# A nanobody against an Xre family helix-turn-helix domain

The starting design was a nanobody (VHH) that sat across helices and adjoining loops of its target, an Xre family helix-turn-helix domain protein. All structures and binding effects described here were inferred by computation, and none was observed experimentally.

Target sequence: MPVKREWLKNLRMEKGYSHQEIADKLNIARTTWIGYENGYRTPRGKTAIRIANLLDFPVELFFYTDVRDSQIKRDVL

Starting nanobody: QVQLVESGGGLVQAGGSLRLSCTASGRTSSLKSMAWFRQAPGKERDRVSAITLSPGITWYHDSVKGRFTISRDNAKNTVYLQMNSLKPEDTAVYYCAASRNYFPSGGDNSAYWGQGTQVTVSS

Modelled complex:
Amino acid sequence: MPVKREWLKNLRMEKGYSHQEIADKLNIARTTWIGYENGYRTPRGKTAIRIANLLDFPVELFFYTDVRDSQIKRDVL
Amino acid sequence: QVQLVESGGGLVQAGGSLRLSCTASGRTSSLKSMAWFRQAPGKERDRVSAITLSPGITWYHDSVKGRFTISRDNAKNTVYLQMNSLKPEDTAVYYCAASRNYFPSGGDNSAYWGQGTQVTVSS
Repeated sequence: MPVKREWLKNLRMEKGYSHQEIADKLNIARTTWIGYENGYRTPRGKTAIRIANLLDFPVELFFYTDVRDSQIKRDVL
Repeated sequence: QVQLVESGGGLVQAGGSLRLSCTASGRTSSLKSMAWFRQAPGKERDRVSAITLSPGITWYHDSVKGRFTISRDNAKNTVYLQMNSLKPEDTAVYYCAASRNYFPSGGDNSAYWGQGTQVTVSS
């Protein structure tokens, strides 16, 4: 099951973009962007790099995080 | 319920080096990333560098690339920032952040913050 990319949502909000605004800057559909944030879509290499440069993060986060994240999210607290 | 303790700040001449340390304690098993931020007087707090705790993906702000290196020791719950070729513009309070997300941000409600350590670079 895909895990939401809360880190991506936080970075978008840090820059002050709505879903529509960031989709417009990337020339993609708003629903495609929402899919990136919700973990149902992963951008292709060129688009991933454009997002990473726009939001100032390492592009590798798209590709190396999901399997361990589901186990780590079950905090004992 | 995570505490962060920074160390290693100080006064150094331009061109010099410092090494910052940040140790996390408490309920650290949920942490996924750590970062260094800095804030100079009258400026907003900016992210300097970040690292995922597994597998160790790093990020650097352009102003520090090639001069600063972030690293981690997961057994000690500690991250380091090696700062070389320091410039007066690097003068700031440096804050450690830790997050349950893969990349710490200033508005991240799941982030923990240290008290900060002063770095002063004289010309």

Numbering is sequential along each chain and follows no antibody scheme. From CDR3, Phe103 lay against the target's Leu11, Phe57, Pro58 and Leu61, while Asn101 and Tyr102 met target Trp7. From CDR2, Trp59 and Ile57 covered the stretch around target Pro58. The binder's Lys32 and Arg47 formed salt bridges with target Asp69 and Glu14, respectively.

Each candidate carried substitutions in the binder and was compared with the baseline, the best design up to that point.

## CDR3 and the hydrophobic patch

The first candidate was T58S+F103Y. Binder Thr58 had only grazed target Pro58, whereas Phe103 occupied the hydrophobic patch. After these substitutions, predicted affinity was far lower. The nanobody could not be placed reliably, so there were no contacts to explain the loss.

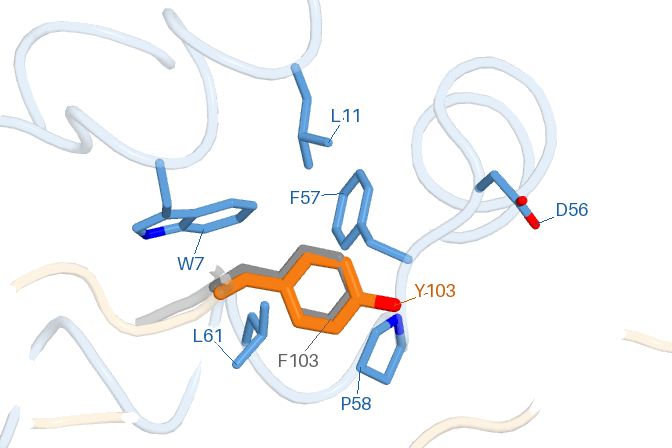
F103Y, with the old side chain gray, the new one orange, and target residues including Leu11, Phe57, Pro58 and Leu61 blue. Throughout, dashed lines are the polar contacts of just the one model drawn; the description keeps to bonds found in a majority of the models.

Y102P+N109P changed Tyr102, which rested on target Trp7, and Asn109, which had no lasting contact. This variant was predicted to engage the target more strongly and became the baseline. Pro102 touched both Trp7 and Tyr64 of the target, while Pro109 stayed off the interface. A compact ring may fit these aromatics well, though either proline could have helped by stiffening CDR3.

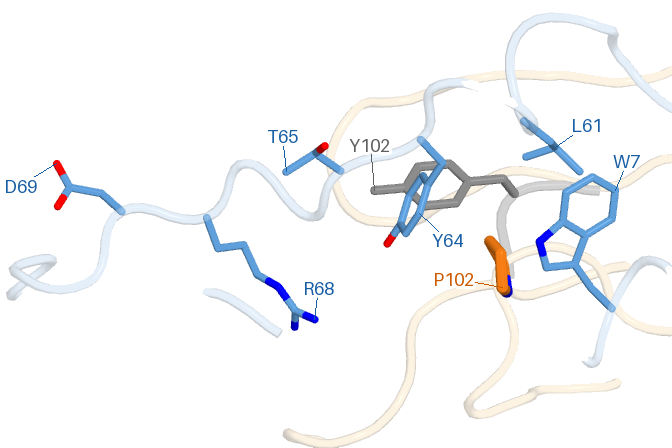
Y102P with target Trp7, Leu61 and Tyr64.

F103Y+D108L altered Phe103 on the patch and Asp108, which brushed target Asn10. The computed outcome for engagement was a loss. Tyr103 kept the patch contacts and hydrogen-bonded to the backbone of target Asp56, and Leu108 settled against Asn10. Burying a hydroxyl may have cost more than the bond returned, but its effect was not isolated.

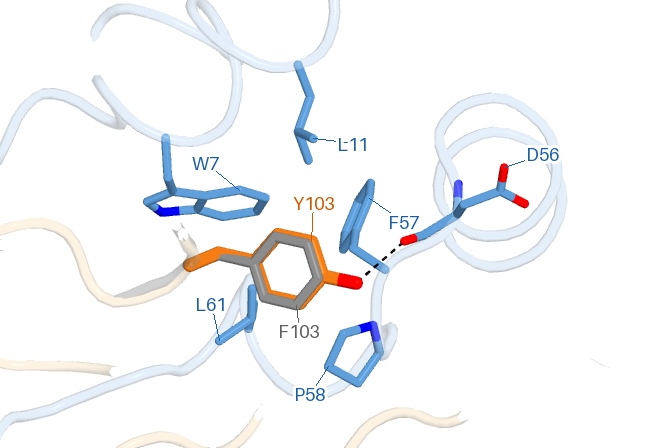
F103Y with target Leu11, Asp56, Phe57 and Leu61.

## The loops around target Trp7 and Tyr64

P55Y+I57Y replaced two CDR2 residues: Pro55, against target Tyr64, and Ile57, against target Pro58 and Glu60. Introducing the pair was predicted to lower binding sharply. Both tyrosines kept those partners, and Tyr57 added a hydrogen bond to Glu60, but binder Leu31 lost its backbone hydrogen bond to target Arg68. The larger rings may have disturbed the seating of CDR1.

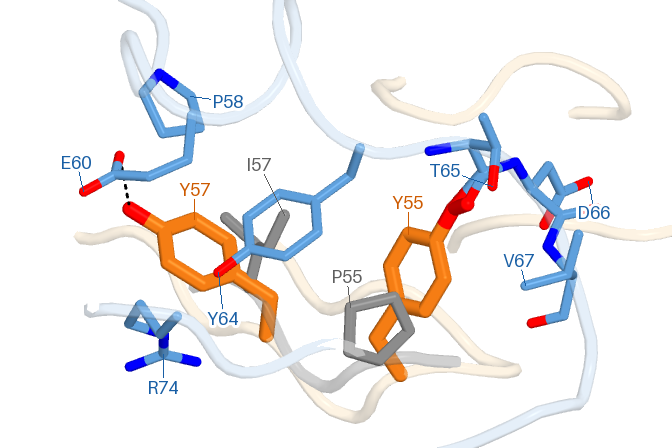
P55Y+I57Y with target Pro58, Glu60 and Tyr64.

In T28L+N101T, the original Thr28 had no persistent partner and Asn101 leaned on target Trp7. Modelled affinity afterwards was about the same, and the baseline stayed. Leu28 remained off the interface and Thr101 still met Trp7, suggesting that another small polar residue could serve there.

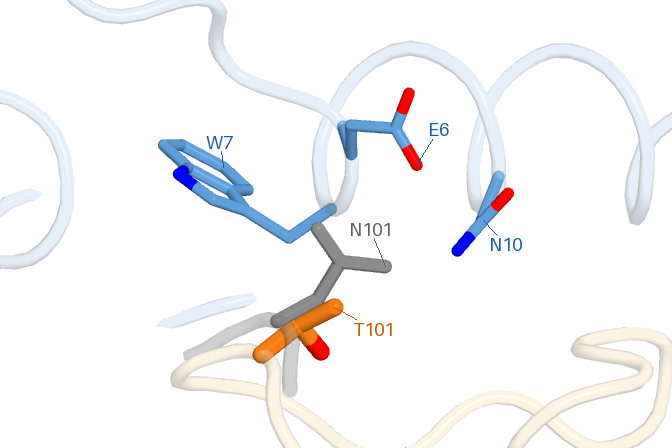
N101T with target Glu6, Trp7 and Asn10.

S54D+P102F changed Ser54, which lay against target Arg68, and Pro102, at target Trp7 and Tyr64. The variant was predicted to engage far less strongly than the baseline. Asp54 formed no salt bridge with Arg68 and only skimmed Tyr64. Phe102 kept both aromatic partners, but binder Thr52 came off Tyr64 and the Leu31 backbone bond disappeared. Crowding or a poorly placed charge could have contributed.

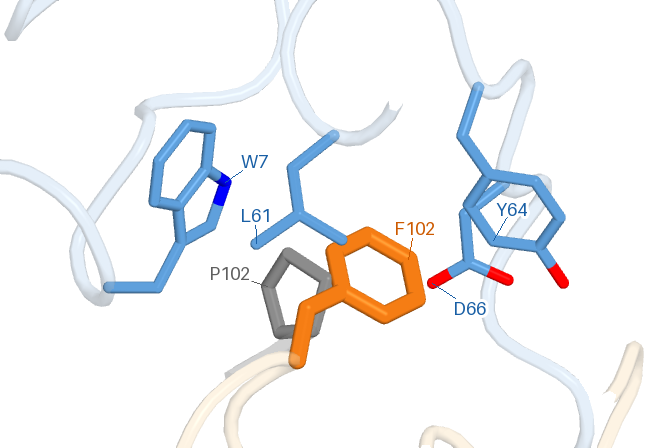
P102F with target Trp7, Leu61 and Tyr64.

K32L+S54A replaced Lys32, by now only loosely touching target Tyr64, Asp66 and Arg68, and Ser54, against Arg68. The computed outcome was essentially no change, and neither substitution was kept. Leu32 grazed Tyr64, and Ala54 made a backbone hydrogen bond to it, perhaps offsetting the loss of the Leu31 bond.

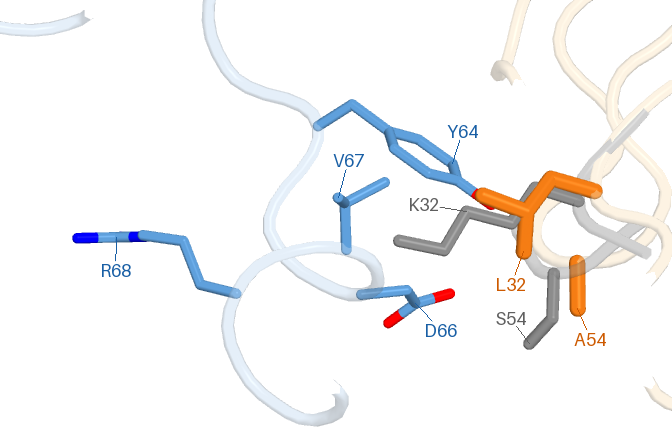
K32L+S54A with target Tyr64, Asp66 and Arg68.

T58I+P102T altered Thr58, at the fringe of target Pro58, and Pro102, which spanned target Trp7 and Tyr64. Introducing them lowered predicted binding. Ile58 remained marginal, Thr102 reached only Trp7, and the Leu31 bond was lost. Giving up the proline's contact with Tyr64 was one plausible cause.

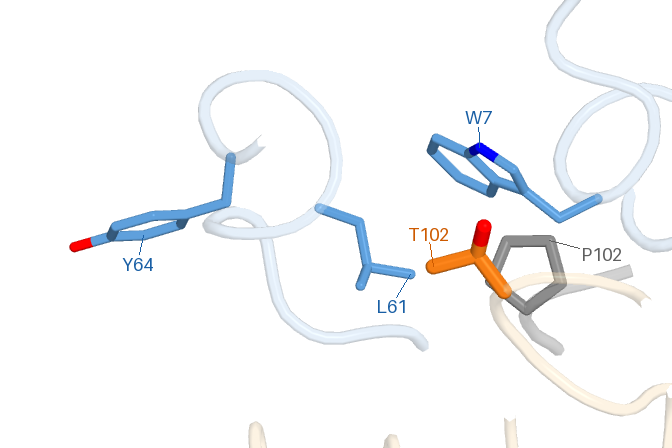
P102T with target Trp7, Leu61 and Tyr64.

## The patch around target Pro58 and its rim

F103L+S105K changed Phe103 on the patch and Ser105, which lightly touched target Asn10 and Glu14. Afterwards, predicted affinity was far lower. Leu103 held target Leu11 and Leu61 but no longer reached Phe57 or Pro58, suggesting that leucine was too small to span the patch. Lys105 lay along Asn10, and binder Gly106 lost its backbone hydrogen bond to Glu14, so either substitution could have mattered.

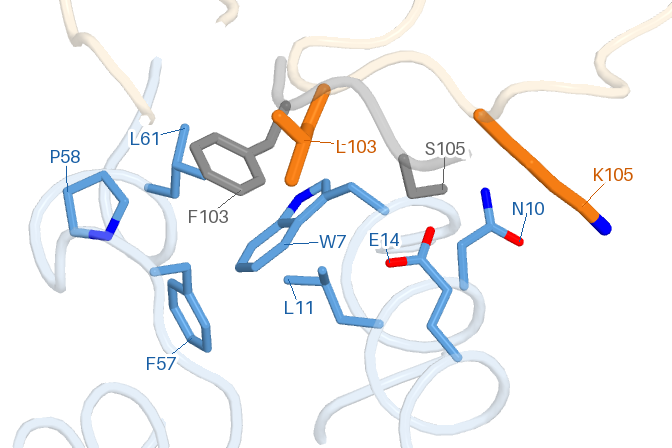
F103L+S105K with target Asn10, Leu11, Glu14, Phe57 and Pro58.

W59N replaced a tryptophan that covered target Asp56, Phe57 and Pro58 and hydrogen-bonded to the Asp56 backbone. This variant was modelled to engage less strongly than the baseline. Asn59 retained only Pro58. The indole probably mattered because it offered a broad surface and a hydrogen-bond donor at a reach asparagine could not match.

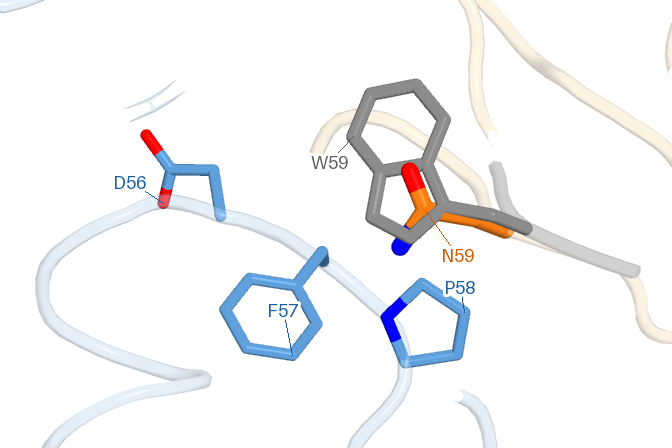
W59N with target Asp56, Phe57 and Pro58.

K32F+F103Y changed Lys32, loosely set near target Tyr64, Asp66 and Arg68, together with Phe103 on the patch. The predicted outcome was a large loss. Phe32 rested on Arg68, while Tyr103 lost target Leu11. Tyrosine here had now fared poorly with three different companions, which suggested, without proving, that the patch disfavored its hydroxyl.

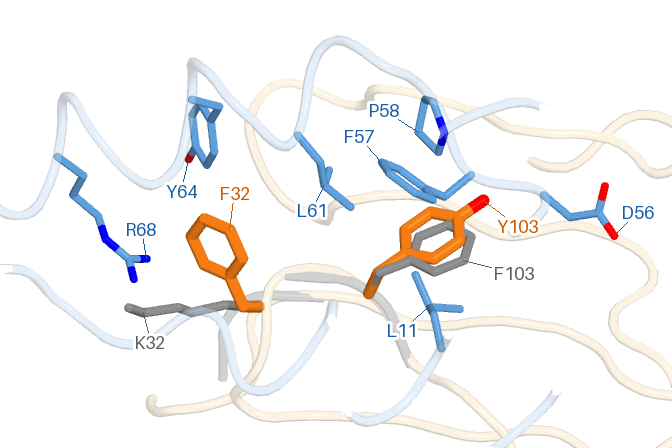
K32F+F103Y with target Leu11, Phe57, Pro58 and Arg68.

I57Y+P102M replaced Ile57, on target Pro58 and Glu60, and Pro102, on target Trp7 and Tyr64. Introducing both greatly lowered computed binding. Tyr57 traded Pro58 for Tyr64, and Met102 touched only Trp7. Binder Thr52 also left Tyr64 and the Leu31 bond broke, as though the larger side chains had upset a close fit.

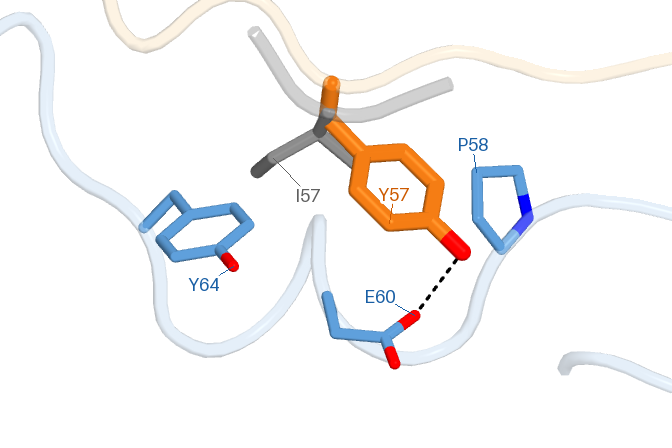
I57Y with target Pro58, Glu60 and Tyr64.

S105T added a methyl group to a serine that just reached target Asn10 and Glu14. Predicted affinity was then higher, and this candidate became the baseline. Thr105 nestled against target Asn10, Leu11 and Glu14. The methyl probably filled a small gap beside the helix while the hydroxyl remained suited to its polar neighbors.

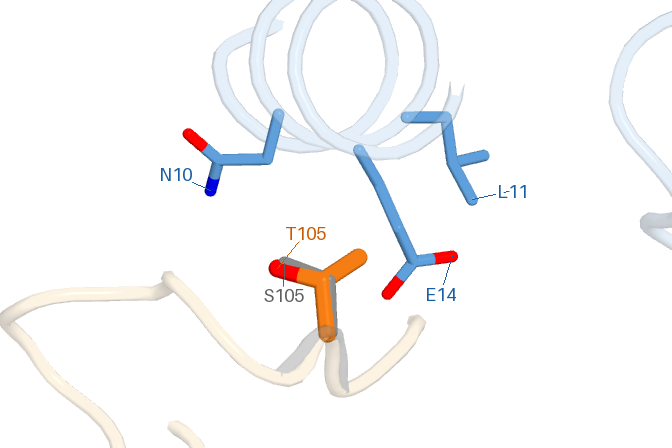
S105T with target Asn10, Leu11 and Glu14.

T52S+W59N trimmed Thr52, against target Tyr64, and Trp59, across target Asp56 to Pro58. The variant was predicted to engage far less strongly than the baseline. Ser52 scarcely reached Tyr64, and Asn59 again kept only Pro58. CDR2 had apparently lost support at two points.

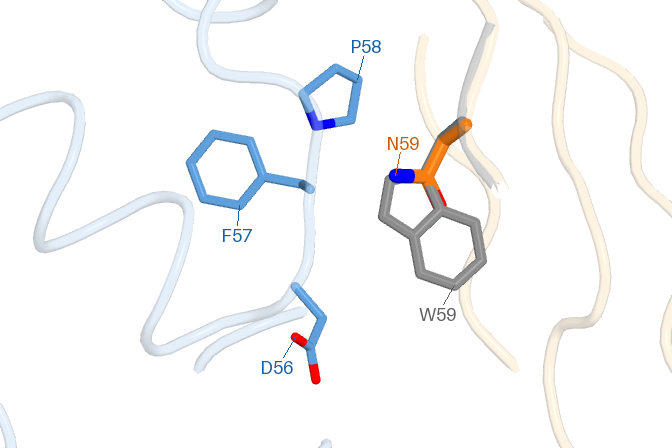
W59N beside target Asp56, Phe57 and Pro58.

P102G+F103L changed the proline at target Trp7 and Tyr64 and the phenylalanine on the patch. The modelled outcome was a large loss. Gly102 made only glancing contacts, Leu103 held just target Leu11 and Leu61, and binder Arg47 lost its salt bridge to target Glu14. Reduced packing and a floppier loop were both plausible causes.

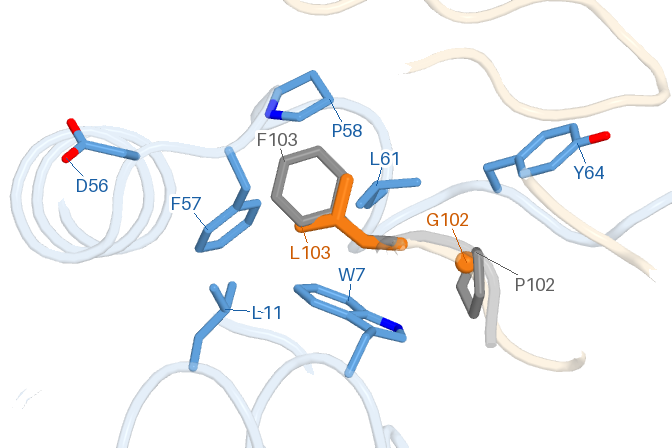
P102G+F103L with target Trp7, Leu11, Phe57, Leu61 and Tyr64.

## Target Asp66 and the neighboring surface

K32R+G106N replaced Lys32, which in this baseline touched target Tyr64 and formed a salt bridge with Asp66, and Gly106, whose backbone bonded to target Glu14. Introducing the pair raised predicted binding, and both were carried forward. Arg32 bridged target Asp66 and Asp69, despite the nearby positive charge of target Arg68, while Asn106 preserved the backbone bond. The broad guanidinium group probably suited the two carboxylates, although its contribution was not isolated.

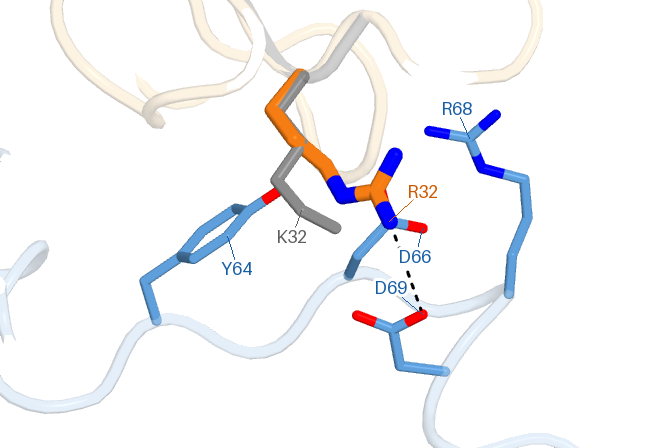
K32R with target Asp66, Arg68 and Asp69.

P55Y+F103A changed Pro55, on target Tyr64, and Phe103, on the patch. Computed affinity afterwards was far lower. Tyr55 added target Val67, but Ala103 hardly reached the patch, the nanobody shifted, and Arg32 lost both salt bridges. Removing the phenyl ring may have removed an anchor for the whole interface.

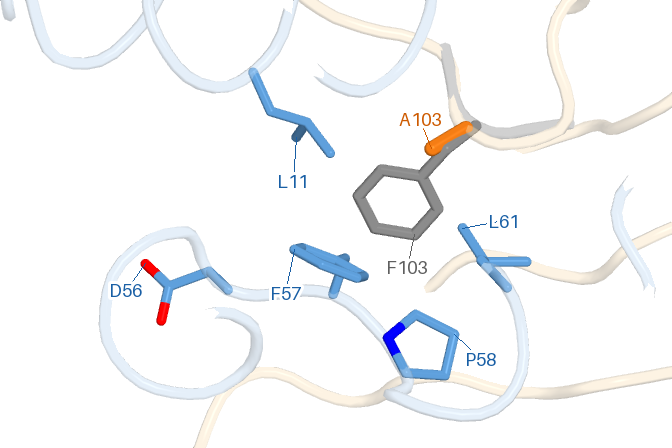
F103A with target Leu11, Phe57, Pro58 and Leu61.

T52I replaced the threonine resting on target Tyr64. This variant was predicted to engage less strongly than the baseline. Ile52 met target Leu61 instead, binder Arg32 lost target Asp66, and the Leu31 bond disappeared. Threonine seemed well sized for Tyr64, since neither serine nor isoleucine had preserved that packing.

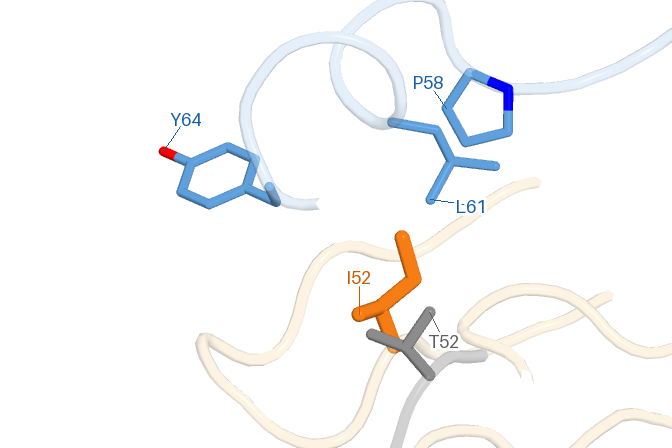
T52I with target Pro58, Leu61 and Tyr64.

## The whole interface

The best design carried K32R+Y102P+S105T+G106N+N109P. It was predicted to bind far better than the start, with a confidently modelled interface.

Best sequence: QVQLVESGGGLVQAGGSLRLSCTASGRTSSLRSMAWFRQAPGKERDRVSAITLSPGITWYHDSVKGRFTISRDNAKNTVYLQMNSLKPEDTAVYYCAASRNPFPTNGDPSAYWGQGTQVTVSS

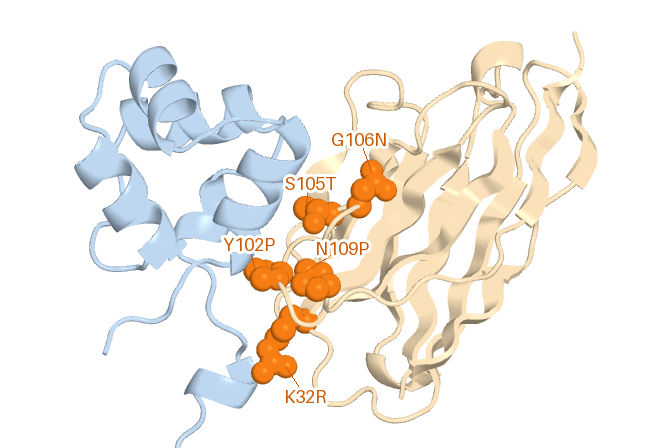
The whole final complex, with the target pale blue, the binder pale orange and side chains that differ from the start as orange spheres.

The predictions favored an aromatic core on the binder: Phe103 across the target's Leu11, Phe57, Pro58 and Leu61, and Trp59 along the Asp56 loop. Around it they favored compact side chains, with Pro102 at target Trp7 and Tyr64, Thr52 and Pro55 at Tyr64, Ile57 at Pro58, and Thr105 against the helix bearing Asn10 and Glu14. At the edges, the preferred design set Arg32 and Arg47 against target carboxylates and kept backbone hydrogen bonds to target Arg68 and Glu14.

Single substitutions supported the choices at binder positions 52, 59 and 105, while the other preferences rested on pairs or on contacts alone. Within that limit, the predictions argued against shrinking or hydroxylating Phe103, shortening Trp59, and putting bulkier residues at binder positions 52, 55, 57 or 102, even where they offered a new contact.